# Substitutions in a nanobody against a Strongyloidea ubiquitin-like domain-containing protein

The target is a ubiquitin-like domain-containing protein from Strongyloidea.

Target sequence: MVHELFFEIVREKQHVFCDAKDTAPVLELKRIVEGVLKIPVTDQVLVRLLDDSTTNFQPLDDKKTLAESGFTVNNAKAQTPAMVALMLRGESTPIIDELSTPPPVPDAMRNEAHSQE

Starting nanobody, numbered sequentially along the chain: QVQLVESGGGSVQAGGSLRLSCAASGSTSSIKIMGWFRQAPGKEREGVAALLIAAGKPYYADSVKGRFTVSLDNAKNTVYLQMNSLKPEDTALYYCAADSRFIGLYNDPRFYDYWGQGTQVTVSA

Structure prediction before any mutation:
């Protein structure tokens, strides 16, 4: 069975939304980014974000399918798209600006200082 | 197939508040992202805020963060833009827009399929 997966691809202040089949290669995400942002596939490096930080990420292999890369209908839903960061060739870590939110919760009630969706 | 109608624009003094509404009708189940844009005289249309409908996740331009809030009343198919602490530089014609494709940038008007007619917001010093 082929499943539709949902992604939010982020770089700096840019948020690219897309969907793709779990049988599609990671390269398909790069092609979508090229169409939207006009950044050549060869300049792109995609990494999966494993938490709300820019230091905990997993590089994605262009030739693997999205399913082989660990994306599932449970972690890449339309309600909670899978988070991927776009880096340019030569960069060592993602650069992501804080997402816009309603006023933040007070520090006394904050469990972790992580930005959520 | 989707019709969008804005309302709630008007004149207000700096520091004041306004609440814009965008009522959607037609094939509203196809809408993935609702966006708010504005255009001041002599400037390009710019993205102000957006709401990813399925997630309820908002996005804001830096110039409005902490002052504007986007929200959805799903039962009424209506998206709101609550604008607080208004400044003269917020004066513009405000548009709501809808994206049915779930592809593109939330603040780029090229990726929105449907547009309202706009509602004027004027903030006096």
């Amino acid at each position: 069975m082929v499943h539709e997966l949902f992604f939010e691809i982020v770089r700096e202040k840019q948020h690219v939304f897309c969907d793709a089949k779990d049988t599609a290669p990671v390269l398909e995400l790069k092609r979508i980014v090229e169409g939207v942002l006009k950044i050549p596939v060869t300049d792109q490096v995609l990494v999966r974000l494993l938490d709300d930080s820019t230091t905990n990420f997993q590089p994605l292999d262009d030739k693997k399918t999205l399913a082989e890369s660990g994306f599932t209908v449970n972690n890449a839903k339309a309600q909670t798209p899978a988070m991927v960061a776009l880096m340019l060739r030569g960069e060592s870590t993602p650069i992501i600006d804080e997402l816009s939110t309603p006023p933040p919760v007070p520090d006394a009630m904050r469990n972790e200082a992580h930005s959520q969706e | 197939q989707v019709q969008l109608v804005e309302s709630g624009g008007g004149s207000v003094q700096a520091g004041g508040s306004l609440r814009l509404s965008c009522a959607a009708s037609g094939s509203t189940s196809s809408i993935k992202i609702m966006g708010w844009f504005r255009q001041a005289p002599g400037k390009e249309r710019e993205g102000v805020a957006a709401l990813l409908i399925a997630a309820g996740k908002p996005y804001y331009a830096d110039s409005v963060k902490g002052r504007f809030t986007v929200s959805l009343d799903n039962a009424k198919n209506t998206v709101y833009l609550q604008m607080n602490s208004l400044k003269p530089e917020d004066t513009a014609l405000y548009y709501c827009a809808a994206d049915s494709r779930f592809i593109g940038l939330y603040n780029d008007p090229r990726f929105y399929d449907y547009w309202g007619q706009g509602t004027q917001v004027t903030v006096s010093a």

All structures and binding effects described here are computed, not measured.

## K57P

The binder's K57, in CDR2, forms a salt bridge with target E8, and this variant replaces it with proline. It is predicted to bind worse than the starting design, which remains the running best. No reliable pose emerges. Proline cannot pair with a carboxylate and also constrains the backbone, so either effect could be responsible.

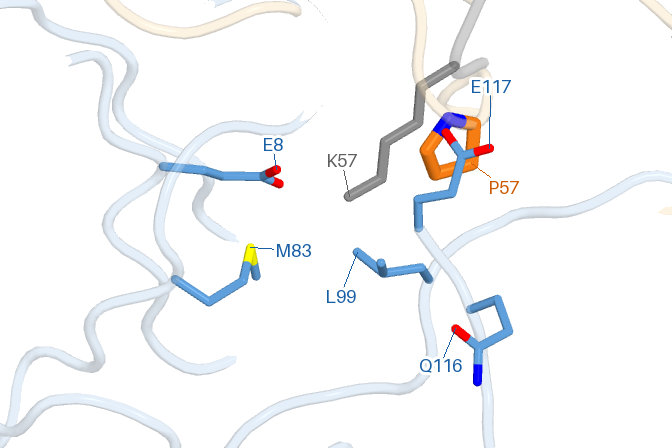
K57P laid onto the earlier pose near target E8 and M83, with the old side chain gray, the new one orange and target residues blue. In every panel, a dashed line is a polar contact in that particular model; the description keeps to bonds found in a majority of the models.

## A55Y

Tyrosine replaces the binder's A55, a CDR2 residue resting against target Q79. The variant scores below the running best. Its placement on the target is uncertain, but a large ring may not fit where a methyl group sat.

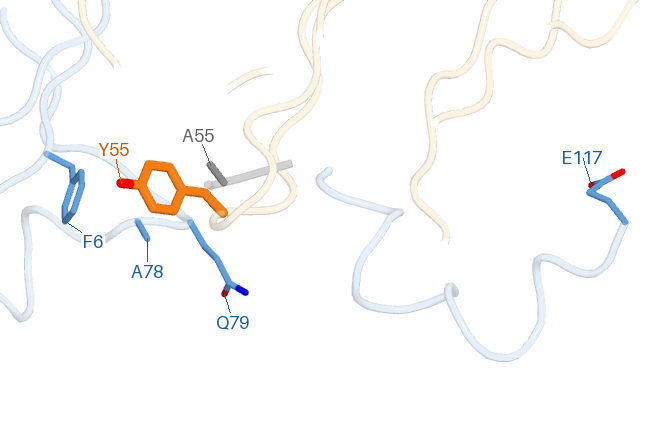
A55Y with target F6, A78 and Q79.

## Y59L

The binder's Y59, in CDR2, hydrogen-bonds to target E8 and lies against E8, H15 and F17. Changing it to leucine gives a poorer predicted binder. There is no dependable pose to inspect. Leucine lacks both the hydroxyl and the flat ring, and either loss could matter.

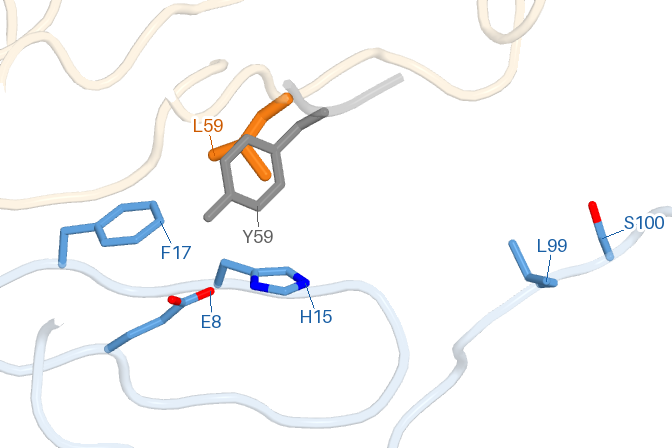
Y59L with target E8, H15 and F17.

## F102Y

In CDR3, the binder's F102 touches target F6, F17 and C18. Tyrosine adds a hydroxyl to this ring. The variant is predicted to bind far better and becomes the running best.

In a shifted pose, Y102 keeps those contacts, reaches target D19 and hydrogen-bonds to the backbone of target F7. The gain probably comes from adding a polar anchor while preserving aromatic packing. A hydroxyl is costly to pull out of water, but a well-placed backbone partner can repay that cost.

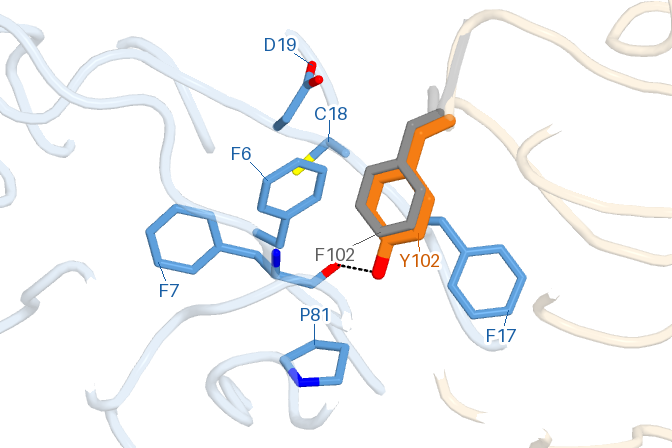
F102Y, with the old binder laid onto the new pose, among target F6, F7, F17, C18 and D19.

## L52Y

The binder's L52, in CDR2, now sits against target F17. With tyrosine in its place, the variant scores far below the running best.

Y52 hydrogen-bonds to the backbone of target A78 and touches P81, while the pose moves and binder A54 loses its contact with A78. The larger ring may displace the loop, showing how a new hydrogen bond can be outweighed by changes around it.

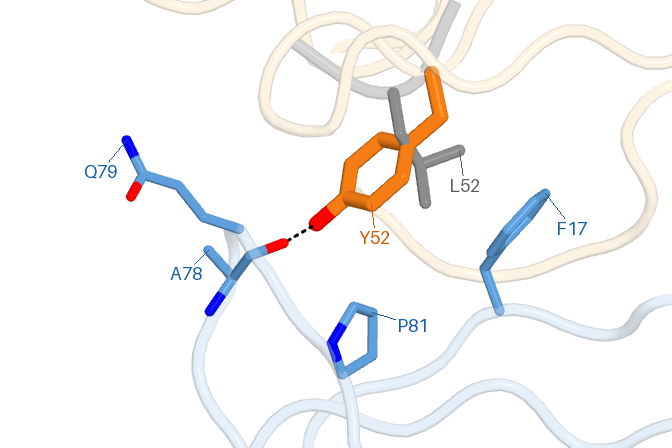
L52Y with target F17, A78 and P81.

## P58I

Isoleucine replaces the binder's P58, a CDR2 residue in contact with target P103. This is a poorer predicted binder than the running best. I58 only grazes target P102, the pose changes, and binder Y102 loses its hydrogen bond to target F7. Proline's rigidity may help hold an orientation that CDR3 also relies on.

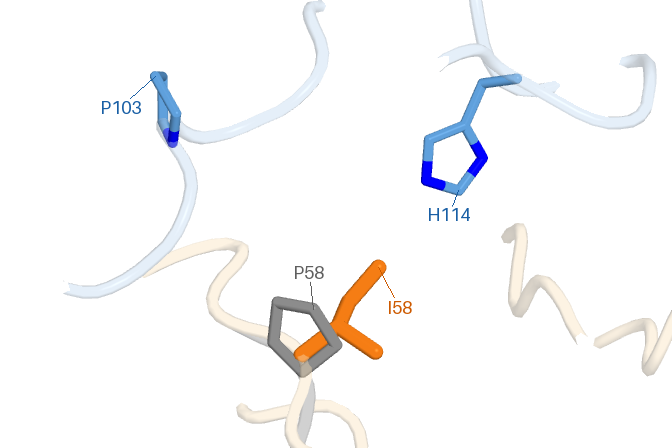
P58I with target P103 and H114.

## I33P and A55E

The binder's I33, in CDR1, touches target F17, and its A55 touches target Q79. They become proline and glutamate, respectively, and the variant is predicted to bind far worse. It has no trustworthy pose. Proline could distort CDR1, or glutamate could put a charge in a tight space, but the effects cannot be separated.

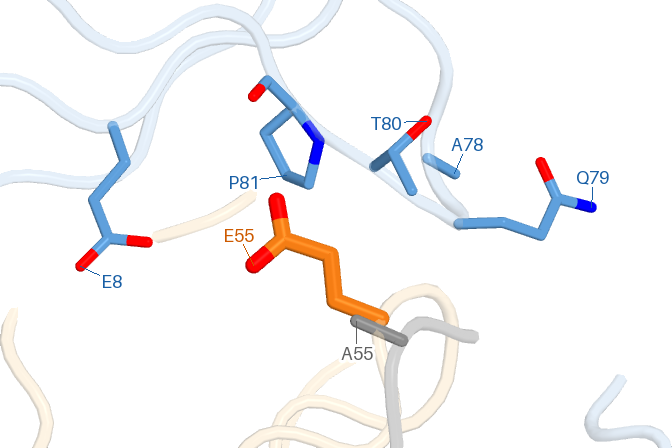
A55E laid onto the earlier pose near target A78, Q79 and P81.

## K57R and G104L

Arginine replaces binder K57, the salt-bridge partner of target E8. Leucine replaces binder G104, in CDR3, whose backbone hydrogen-bonds to that of target F17. The pair scores far below the running best.

The binding geometry is unresolved. Arginine keeps the positive charge, whereas leucine adds bulk where two backbones meet. That makes G104L the likelier cause, though neither substitution is tested alone.

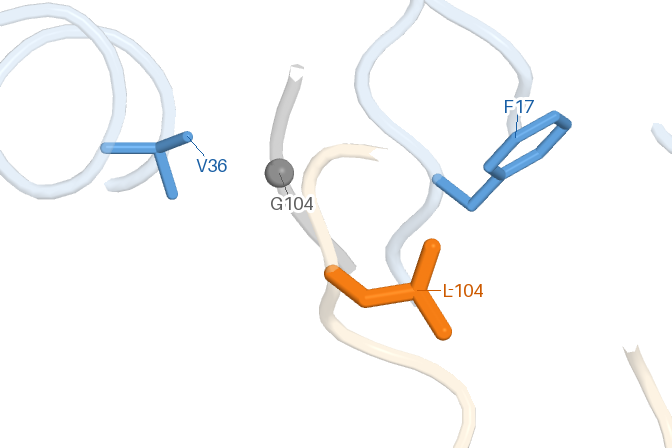
G104L with target F17 and V36.

## F111N

The binder's F111, in CDR3, leans on target V36. Asparagine here makes a far poorer predicted binder. No pose can be assigned with confidence, but a short amide is probably a poor substitute for a broad ring against valine.

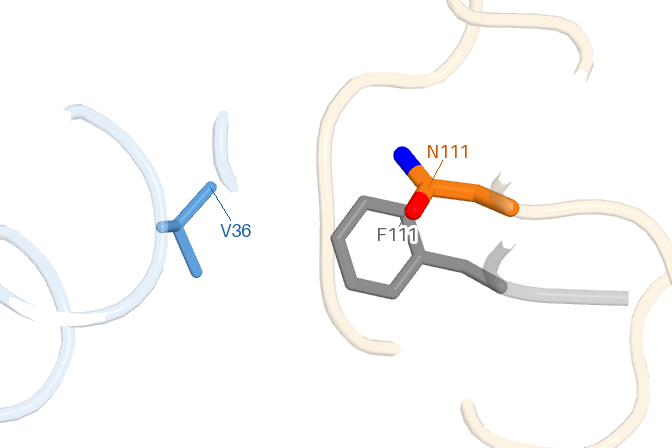
F111N with target V36.

## Y59H

Histidine replaces binder Y59, which hydrogen-bonds to target E8 and touches H15 and F17. The variant is predicted to bind worse than the running best.

H59 still touches target H15 and F17, but the bond to E8 is gone. The pose also moves, separating binder Y102 from target D19. Together with Y59L, this suggests that the position benefits from tyrosine's ability to reach E8 with a hydroxyl.

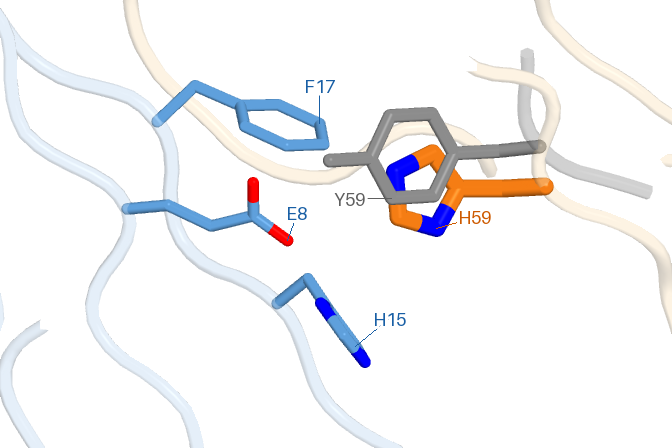
Y59H with target E8, H15 and F17.

## L105Q

The binder's L105, in CDR3, lies against target V16, V36 and L37. With glutamine there, the variant scores above the running best and takes its place, carrying F102Y and L105Q.

Q105 touches the same residues, so the contacts do not explain the gain. Perhaps its methylene groups cover the hydrophobic patch while its amide stays in water.

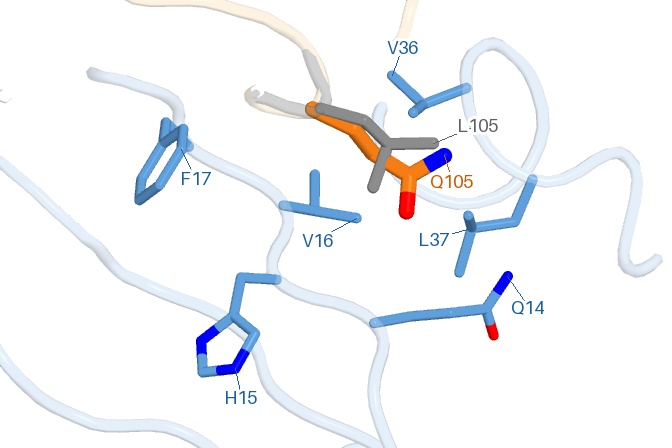
L105Q with target V16, V36 and L37.

## I33L and F111L

Leucine replaces both binder I33, which touches target F17, and binder F111, which touches target V36. The result is a far poorer predicted binder, with no reliable pose. Both positions stay hydrophobic, so shape is probably at issue, though this variant alone cannot say where.

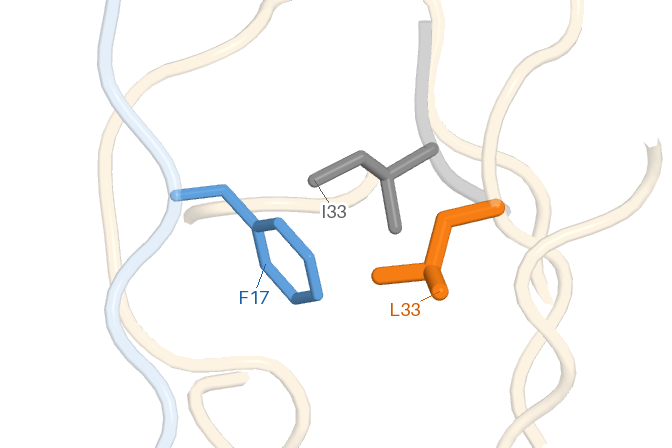
I33L with target F17.

## F111L

Here binder F111, against target V36, becomes leucine on its own. The variant is predicted to bind far worse than the running best.

L111 leaves V36 and merely brushes target F17. The interface rearranges: binder K32 meets target A78, binder L52 meets target P81, and binder A54 slides from target A78 to Q79. Binder A55 loses Q79, and binder Y102 loses its bond to target F7. As with F111N, removing the ring seems to take away a support for the whole pose.

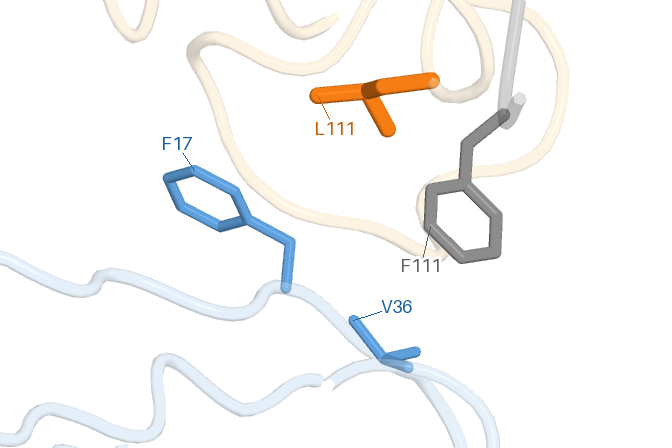
F111L with target F17 and V36.

## I103F

The binder's I103, in CDR3, touches I32 on a target helix. Phenylalanine here gives a better predicted binder, and I103F joins the running best.

F103 spans target I32 and V36. As the pose adjusts, binder Y59 gains packing against target E8, while binder Y102 loses target D19. The broader side chain probably covers the helix's hydrophobic face more fully.

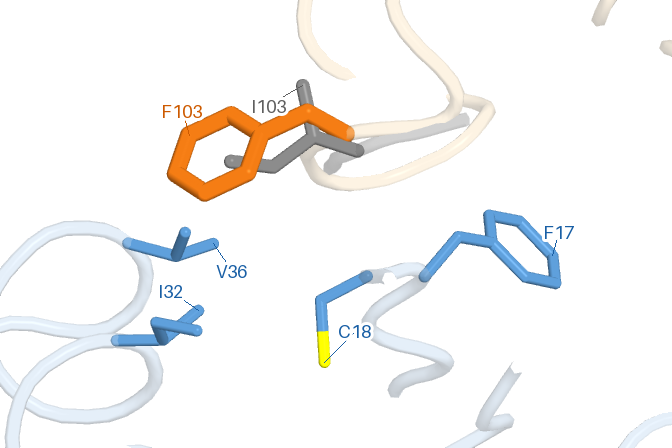
I103F with target C18, I32 and V36.

## I33L

Binder I33, beside target F17, becomes leucine with no other substitution. The variant scores far below the running best. L33 still touches F17 in a shifted pose, so the contacts leave the drop unexplained. Isoleucine branches nearer the backbone than leucine does, and that shape may matter here.

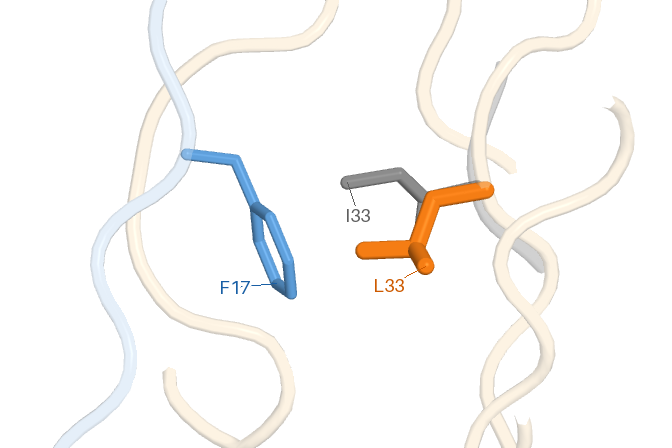
I33L with target F17.

## D99S and F111Y

Serine replaces binder D99, a CDR3 residue with no lasting target contact, and tyrosine replaces binder F111, against target V36. The variant is predicted to bind better, and both substitutions enter the running best.

S99 likewise has no consistent target partner, and Y111 stays on V36. The pose shifts, bringing binder Y102 against target P81. Keeping a ring at 111 fits the earlier results, but the gain could come from the added hydroxyl, the removed charge or both.

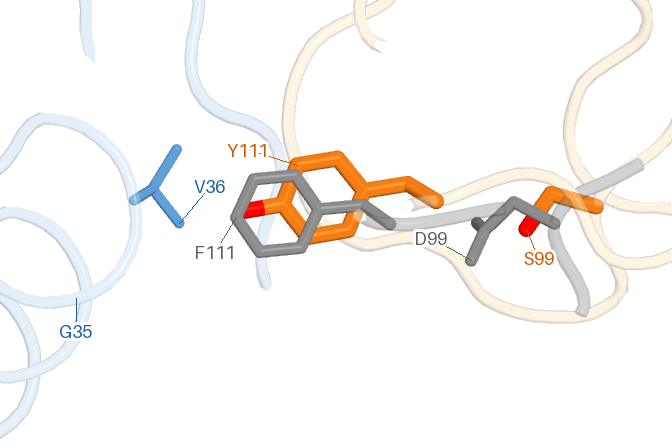
F111Y and D99S with target G35 and V36.

## K57R and G104L

In the current running best, binder K57 still pairs with target E8, and binder G104 still bonds to the backbone of target F17. Changing them to arginine and leucine, respectively, gives a far poorer predicted binder. Again no clear pose emerges. The intervening CDR3 substitutions apparently do not make room for this pair.

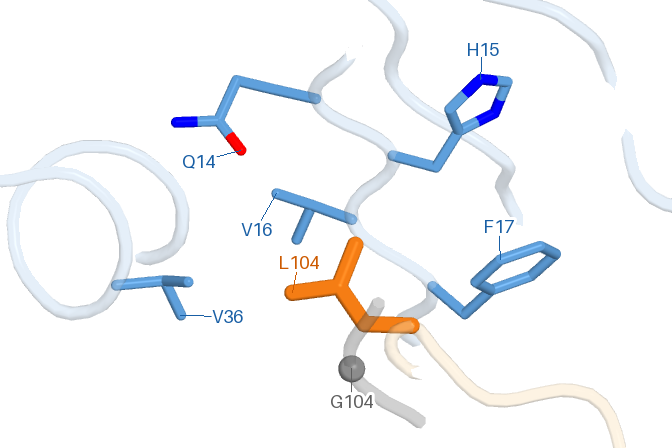
G104L with target H15, V16, F17 and V36.

## L52E and K57H

Glutamate replaces binder L52, against target F17, and histidine replaces binder K57, paired with target E8. The variant scores far below the running best, and its placement is uncertain. A carboxylate is ill suited to a phenylalanine face, and mostly neutral histidine would probably weaken the salt bridge. Either could account for the loss.

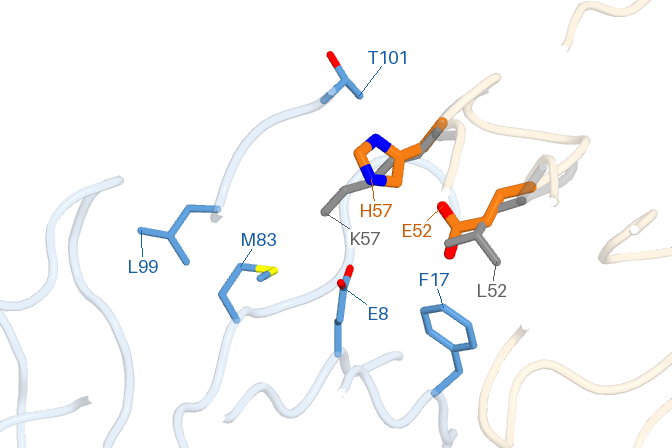
K57H and L52E laid onto the earlier pose near target E8, F17 and M83.

## The overall best: D99S, F102Y, I103F, L105Q and F111Y

The overall best differs from the start only in CDR3. It is predicted to bind far better, and its interface is modelled with confidence.

Final sequence: QVQLVESGGGSVQAGGSLRLSCAASGSTSSIKIMGWFRQAPGKEREGVAALLIAAGKPYYADSVKGRFTVSLDNAKNTVYLQMNSLKPEDTALYYCAASSRYFGQYNDPRYYDYWGQGTQVTVSA

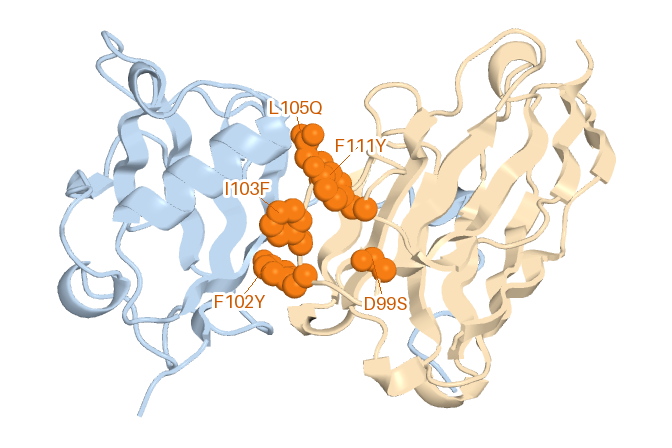
The whole final complex, with the target pale blue, the binder pale orange and the side chains that differ from the start as orange spheres.

## What this target wants from a binder

The predictions favor a binder that surrounds target F17 and covers the nearby helix. In the binder's CDR3, they favor tyrosine at 102, which packs among target F6, F17 and C18 and bonds to the backbone of F7. Aromatic rings at binder 103 and 111 suit the helical surface around target I32 and V36. Glutamine is preferred to leucine at binder 105, so more hydrophobicity does not always help. Glycine is the safest choice at binder 104, where the backbones meet, while S99 and Y111 are supported only as a pair.

Elsewhere, the predictions favor keeping the binder's I33 and L52 against target F17, a small A55 beside target Q79, and proline at 58. Binder K57 and Y59 supply a positive charge and a hydroxyl for target E8. In the final model, framework residues D62 and K65 also form salt bridges with target K13 and E98, respectively, although neither is varied.

The substitutions to avoid, on these predictions, are those that remove the ring at binder 111, give up the polar contacts with target E8, or put a bulky ring at binder 52 or 55. Even a swap as conservative as I33L can carry a large predicted cost.